Target, the heme-degrading monooxygenase HmoA from Thermomonosporaceae: MAQVKVSARDTSQRSEIRVLVYLREPEGERGVIAEAYGRARELLEGTPGLRGDQLLRSVTDPRRFTLVMEWESRRAYAAWEKAHRERGHRSPLRPYQDRERPGGHYEVFALAAGRTFRQGDAVGVSP

Starting antibody Fv, numbered sequentially along each chain: VH: QVQLQETGGGLVQPGASMKLSCKASGFTITDYNIYWVRQRPGQGLEWVAWIEAGSTVTDYNDKVKGRATITRDTSSNTAYLQMSSLTSEDTAVYYCARLEINKGYWGQGTTVTVSS VL: DIVLTQTPLTLPVSPGQRATISCRASQSSGYFGDFKVQWYQQKPGQPPKLLVYWTSNLASGVPARFSGSGSGTDFTLTIHPVEPEDFATYFCQQDGVLTLTFGGGTKLEIK

The site spans helices, strands and loops, with a hydrophobic patch around target V19, V21, Y77, W80 and Y106 and several arginines, including R74, R85, R90 and R94. The light chain's CDR-L1 makes most of the starting contacts, while CDR-L3 and the heavy chain's CDR-H2 meet around target R74. All structures and binding effects here are predicted by computation, not measured in a laboratory.

## Round 1: heavy-chain S55Y and light-chain V97F

Together these changes rank worse than the starting sequence, which remains the parent. Heavy-chain Y55 adds a hydrogen bond to the backbone of target L111. In CDR-L3, light-chain F97 reaches target E81 and V108 but gives up valine's packing against R74. Heavy-chain E52 also loses its salt bridge to that arginine, a plausible cost that cannot be assigned to either change alone.

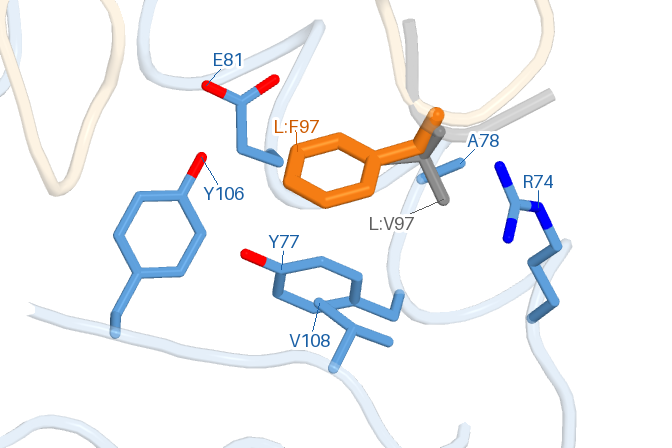
Light-chain V97F near target R74, Y77, A78 and V108, with the old side chain gray, the new one orange and target residues blue. Only one of the repeated predictions is pictured each time, with dashes for its possible hydrogen bonds; some don't hold up in repeat predictions, and the text doesn't count them.

## Round 2: heavy-chain S55G

Predicted binding is essentially unchanged, and the parent sequence stays. Neither serine nor glycine at this CDR-H2 position keeps a lasting contact with the target. Target R74 trades its salt bridge with heavy-chain E52 for one with heavy-chain D59, and its packing partners shift too, perhaps an even exchange.

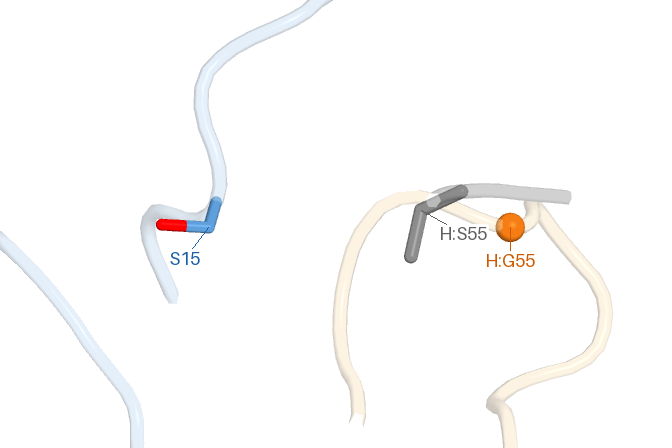
Heavy-chain S55G near target S15.

## Round 3: light-chain Y31W

This change is expected to hurt and is not kept. The tyrosine, in CDR-L1, lies against target W80, H84 and the H89–S91 loop. Tryptophan extends to L43, L44 and P92 but loses backbone hydrogen bonds to E81 and R94, while light-chain V97 lets go of target R74. In this parent, the extra hydrophobic surface apparently fails to offset those losses.

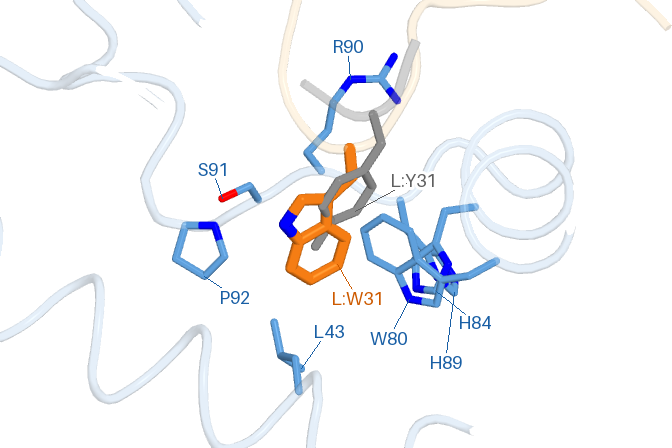
Light-chain Y31W among target L43, W80, H84 and P92.

## Round 4: heavy-chain E52Q

The variant ranks worse, so E52 stays. Glutamate forms a salt bridge with target R74, whereas glutamine, similar in size but neutral, only grazes target A110. The charge is probably what matters.

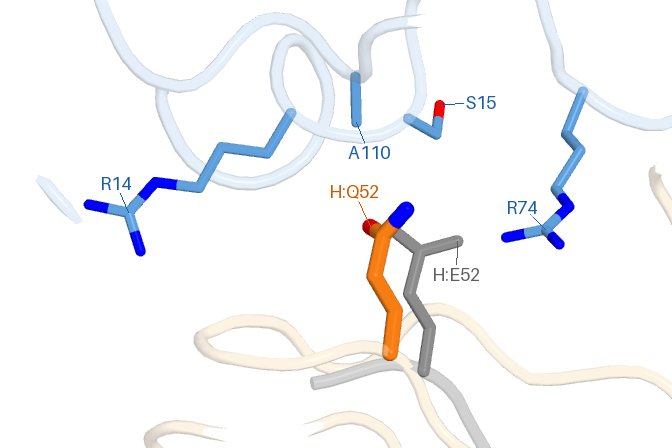
Heavy-chain E52Q with target R74 and A110.

## Round 5: light-chain G33R

Predicted binding is greatly improved, and this becomes the parent sequence. The CDR-L1 glycine only brushes target R94, H105 and Y106. Arginine rests against Y106 and makes a backbone hydrogen bond to R94, while light-chain D34 gains contact with target H105. Light-chain S29 loses a hydrogen bond to target R94, but the long side chain seems to fill unused space and seat the loop better.

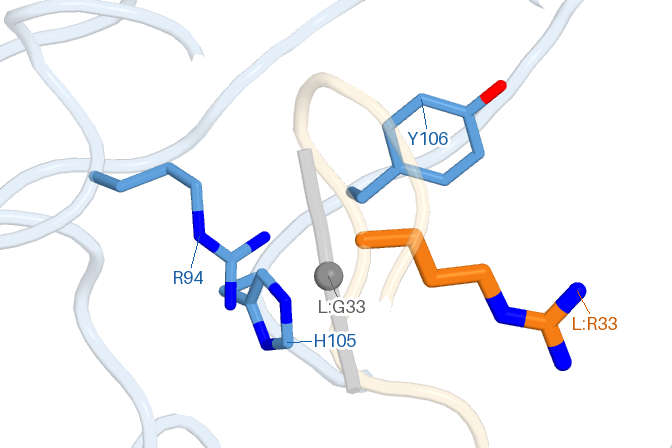
Light-chain G33R beside target R94, H105 and Y106.

## Round 6: light-chain G30W

This ranks far worse and is dropped. The glycine makes backbone hydrogen bonds to target R90 and R94. Tryptophan leans on E81 and R85 but loses the R90 bond. Light-chain S29 also loses its backbone bond to target R90, and light-chain F35 its contact with target R85, suggesting that the bulky ring unsettles CDR-L1.

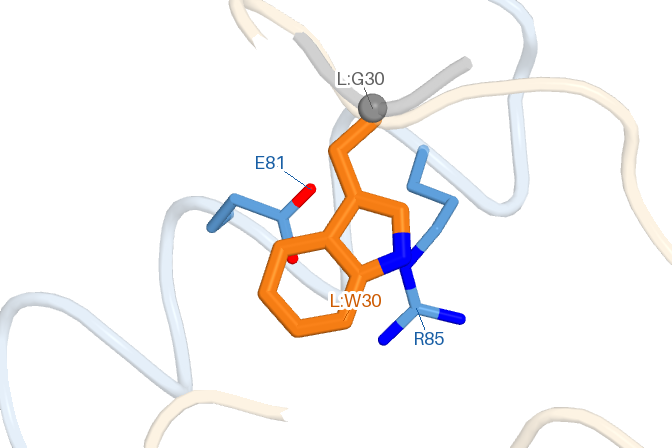
Light-chain G30W next to target E81 and R85.

## Round 7: light-chain V97R

Predicted binding is reduced, and valine is retained. It nestles against target R74, Y77 and A78, whereas arginine gives up that packing and brings a positive charge near R85. Heavy-chain W50 and light-chain L98 lose contacts too. Poorer fit and charge repulsion may both contribute.

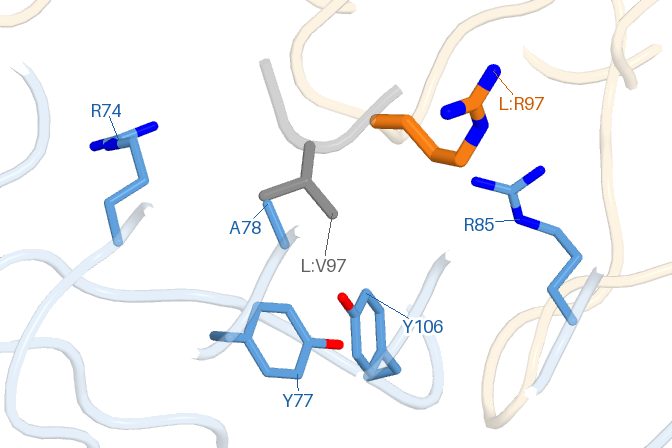
Light-chain V97R with target R74, Y77, A78 and R85.

## Round 8: light-chain D34E

The change is expected to hurt greatly, and the parent sequence stands. The aspartate, in CDR-L1, forms salt bridges with target R94 and R99 and touches H105. Glutamate keeps those bridges and hydrogen-bonds to H105, so the contacts do not explain the drop. Its extra methylene may be hard to accommodate.

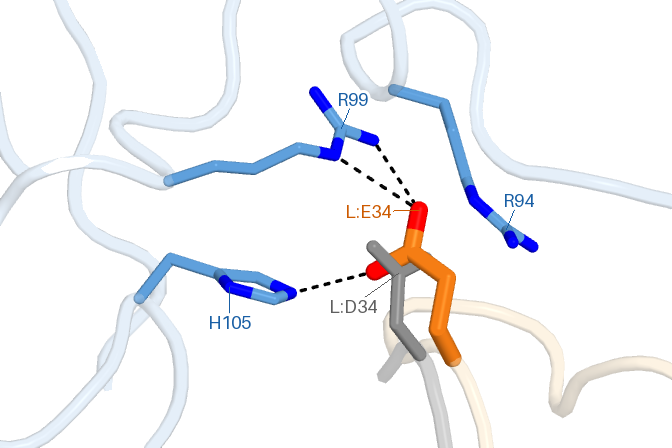
Light-chain D34E with target R94, R99 and H105.

## Round 9: light-chain D34R

This variant ranks far worse and is discarded. It cannot be placed reliably on the target, so its contacts are unknown. Repulsion is a likely cause, since a positive side chain replaces the acid that pairs with target R94 and R99.

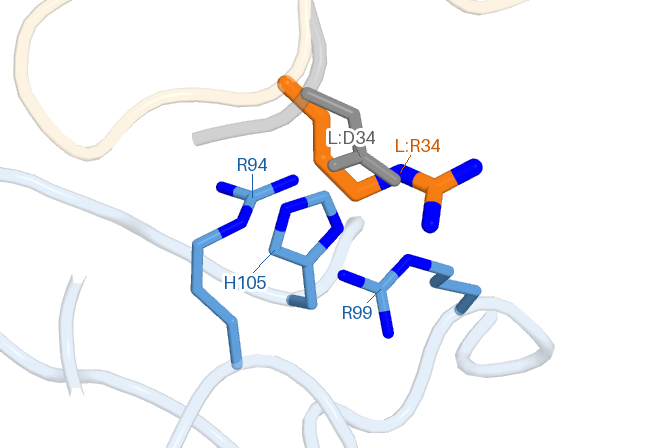
Light-chain D34R, overlaid on the parent's pose, near target R94, R99 and H105.

## Round 10: light-chain Y31K

Predicted binding is sharply reduced, so the change is not carried forward. Again the modelled binding position is too uncertain to read contacts from. Lysine probably cannot replace an aromatic face against target W80, H84 and H89, and it would add positive charge near R90.

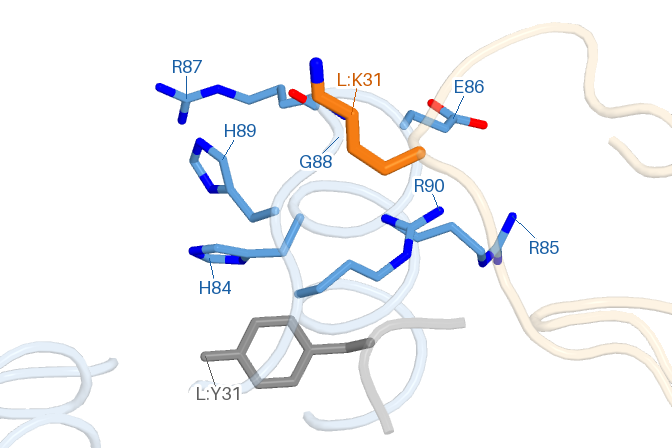
Light-chain Y31K, overlaid on the parent's pose, beside target H84 through R90.

## Round 11: light-chain R33I

Isoleucine ranks worse than arginine, which stays. Both touch target Y106 and make the backbone hydrogen bond to R94, so the contacts leave the difference unexplained. Arginine's reach or polar tip may supply something a short, branched side chain lacks.

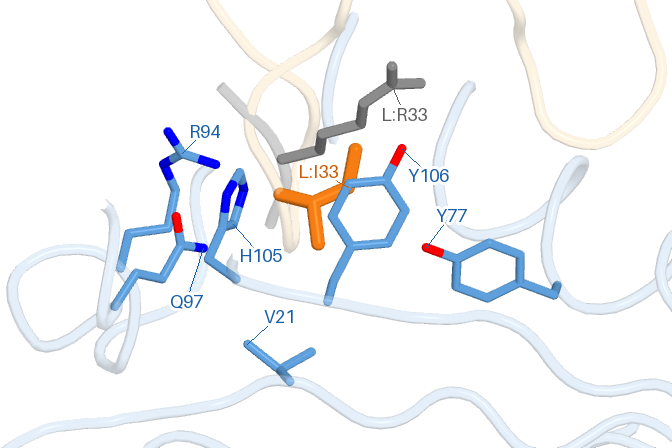
Light-chain R33I near target R94, H105 and Y106.

## Round 12: heavy-chain V57E and light-chain Y31W

The pair is expected to help, and both changes enter the parent sequence. In CDR-H2, heavy-chain E57 replaces valine's packing against target S15 with a hydrogen bond to its backbone. Light-chain W31 keeps tyrosine's packing partners, adds target L44, and trades a backbone hydrogen bond to E81 for one to R94. Y31W alone ranks worse in round 3, but that parent lacks light-chain R33. The gain could therefore come from the glutamate, from tryptophan in its new setting, or from both.

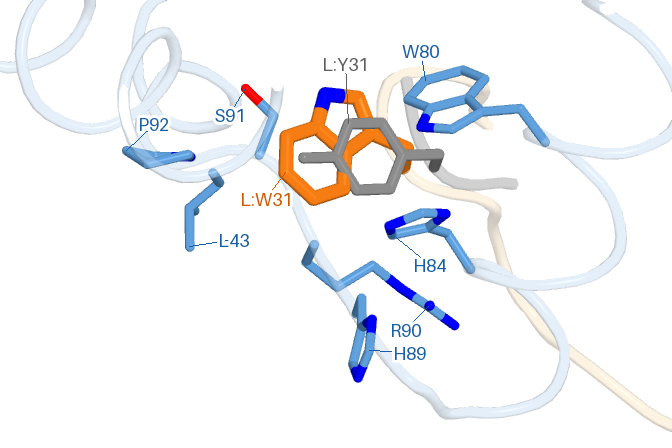
Light-chain Y31W with target W80, H84, H89, R90 and S91.

## Round 13: light-chain V37I

The ranking is about the same, and the change is not adopted. Neither side chain at this CDR-L1 position engages the target consistently, so an extra methylene probably has little to act on.

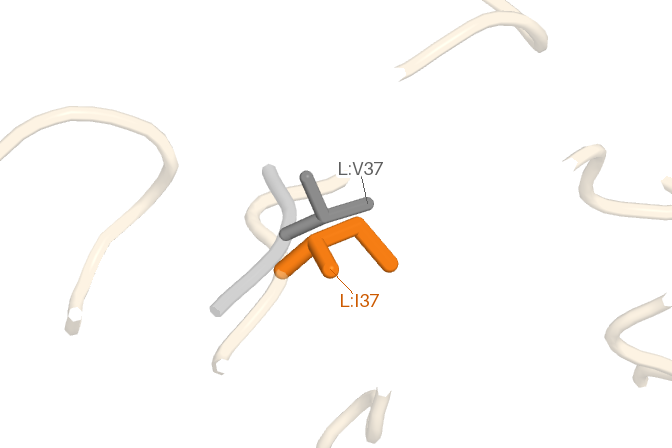
Light-chain V37I, with no target residue near enough to be drawn.

## Round 14: light-chain F32I

Predicted binding is reduced, and F32 remains. Its ring projects from CDR-L1 into the patch formed by target V19, V21, Y77, W80 and Y106. Isoleucine keeps the backbone hydrogen bonds but loses V19, Y77 and W80, and light-chain W31 loses its bond to target R94. The smaller side chain appears to underfill the patch.

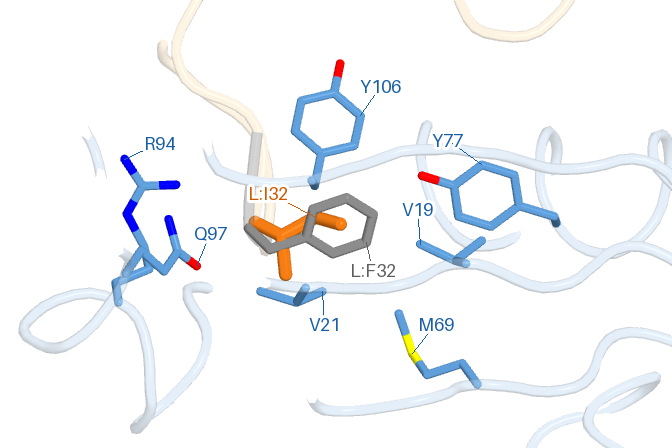
Light-chain F32I among target V19, V21, Y77 and Y106.

## Round 15: light-chain L98F

This ranks better and becomes the parent sequence. The CDR-L3 leucine touches target R74 and A78, and phenylalanine keeps these while reaching I17, Y77 and V108. The broader hydrophobic contact seems to outweigh heavy-chain W50's lost packing against target R74.

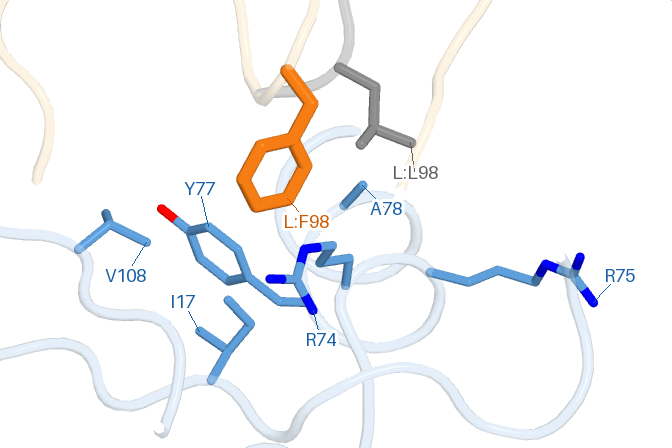
Light-chain L98F with target I17, R74, Y77, A78 and V108.

## Round 16: light-chain D34W

Predicted binding is greatly reduced, and aspartate is kept. Tryptophan lies against target R94, R99 and H105 but cannot form salt bridges. Light-chain Q27, S29 and W31 also lose hydrogen bonds to target R85, R90 and R94, respectively. Both lost charge and added bulk probably count against it.

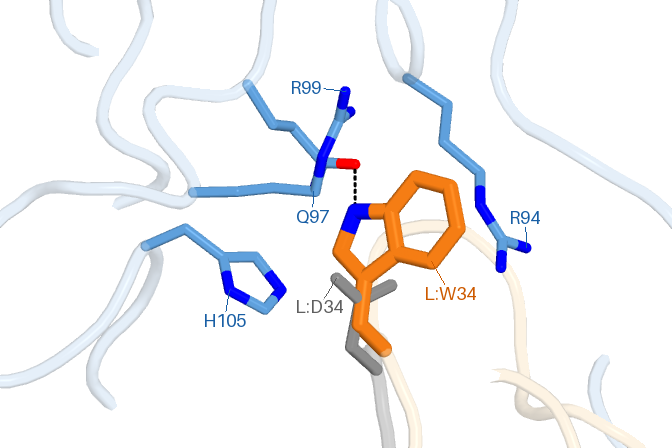
Light-chain D34W against target R94, R99 and H105.

## The final design

The best design comes from round 15 and carries heavy-chain V57E and light-chain Y31W, G33R and L98F. It ranks far better than the start, and its interface is predicted with confidence.

Final sequence: VH: QVQLQETGGGLVQPGASMKLSCKASGFTITDYNIYWVRQRPGQGLEWVAWIEAGSTETDYNDKVKGRATITRDTSSNTAYLQMSSLTSEDTAVYYCARLEINKGYWGQGTTVTVSS VL: DIVLTQTPLTLPVSPGQRATISCRASQSSGWFRDFKVQWYQQKPGQPPKLLVYWTSNLASGVPARFSGSGSGTDFTLTIHPVEPEDFATYFCQQDGVFTLTFGGGTKLEIK

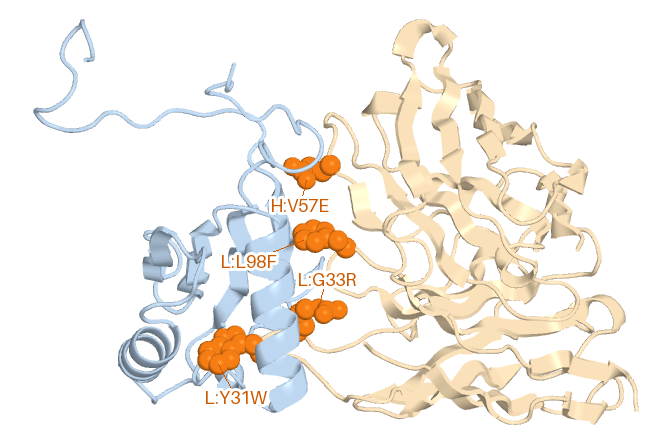
The final complex, with the target pale blue, the binder pale orange and side chains that differ from the start as orange spheres.

## What the predictions favor

CDR-L1 carries most of the interface. The predictions favor glycine over bulk at light-chain 30, and phenylalanine at 32 to fill the target's hydrophobic patch. Light-chain 31 suits an aromatic ring against target W80 and H84, though tryptophan's advantage over tyrosine is unproven. At light-chain 33, arginine is preferred to glycine or isoleucine. In the final model it hydrogen-bonds to target Y106 and forms a salt bridge with E81, which may offset its closeness to R85. Light-chain 34 is best left as aspartate facing target R94 and R99, since even glutamate ranks far worse.

Around target R74, the predictions favor an acidic partner, and heavy-chain E52 and E57 both form salt bridges with it in the final model. In CDR-L3, they favor keeping valine at light-chain 97 and placing phenylalanine at 98, where it reaches target I17 and V108.

Avoid positive charge at light-chain 31, 34 and 97, and bulky rings at 30 and 34, where added packing comes at the cost of polar contacts. Small changes at heavy-chain 55 and light-chain 37 are expected to offer little.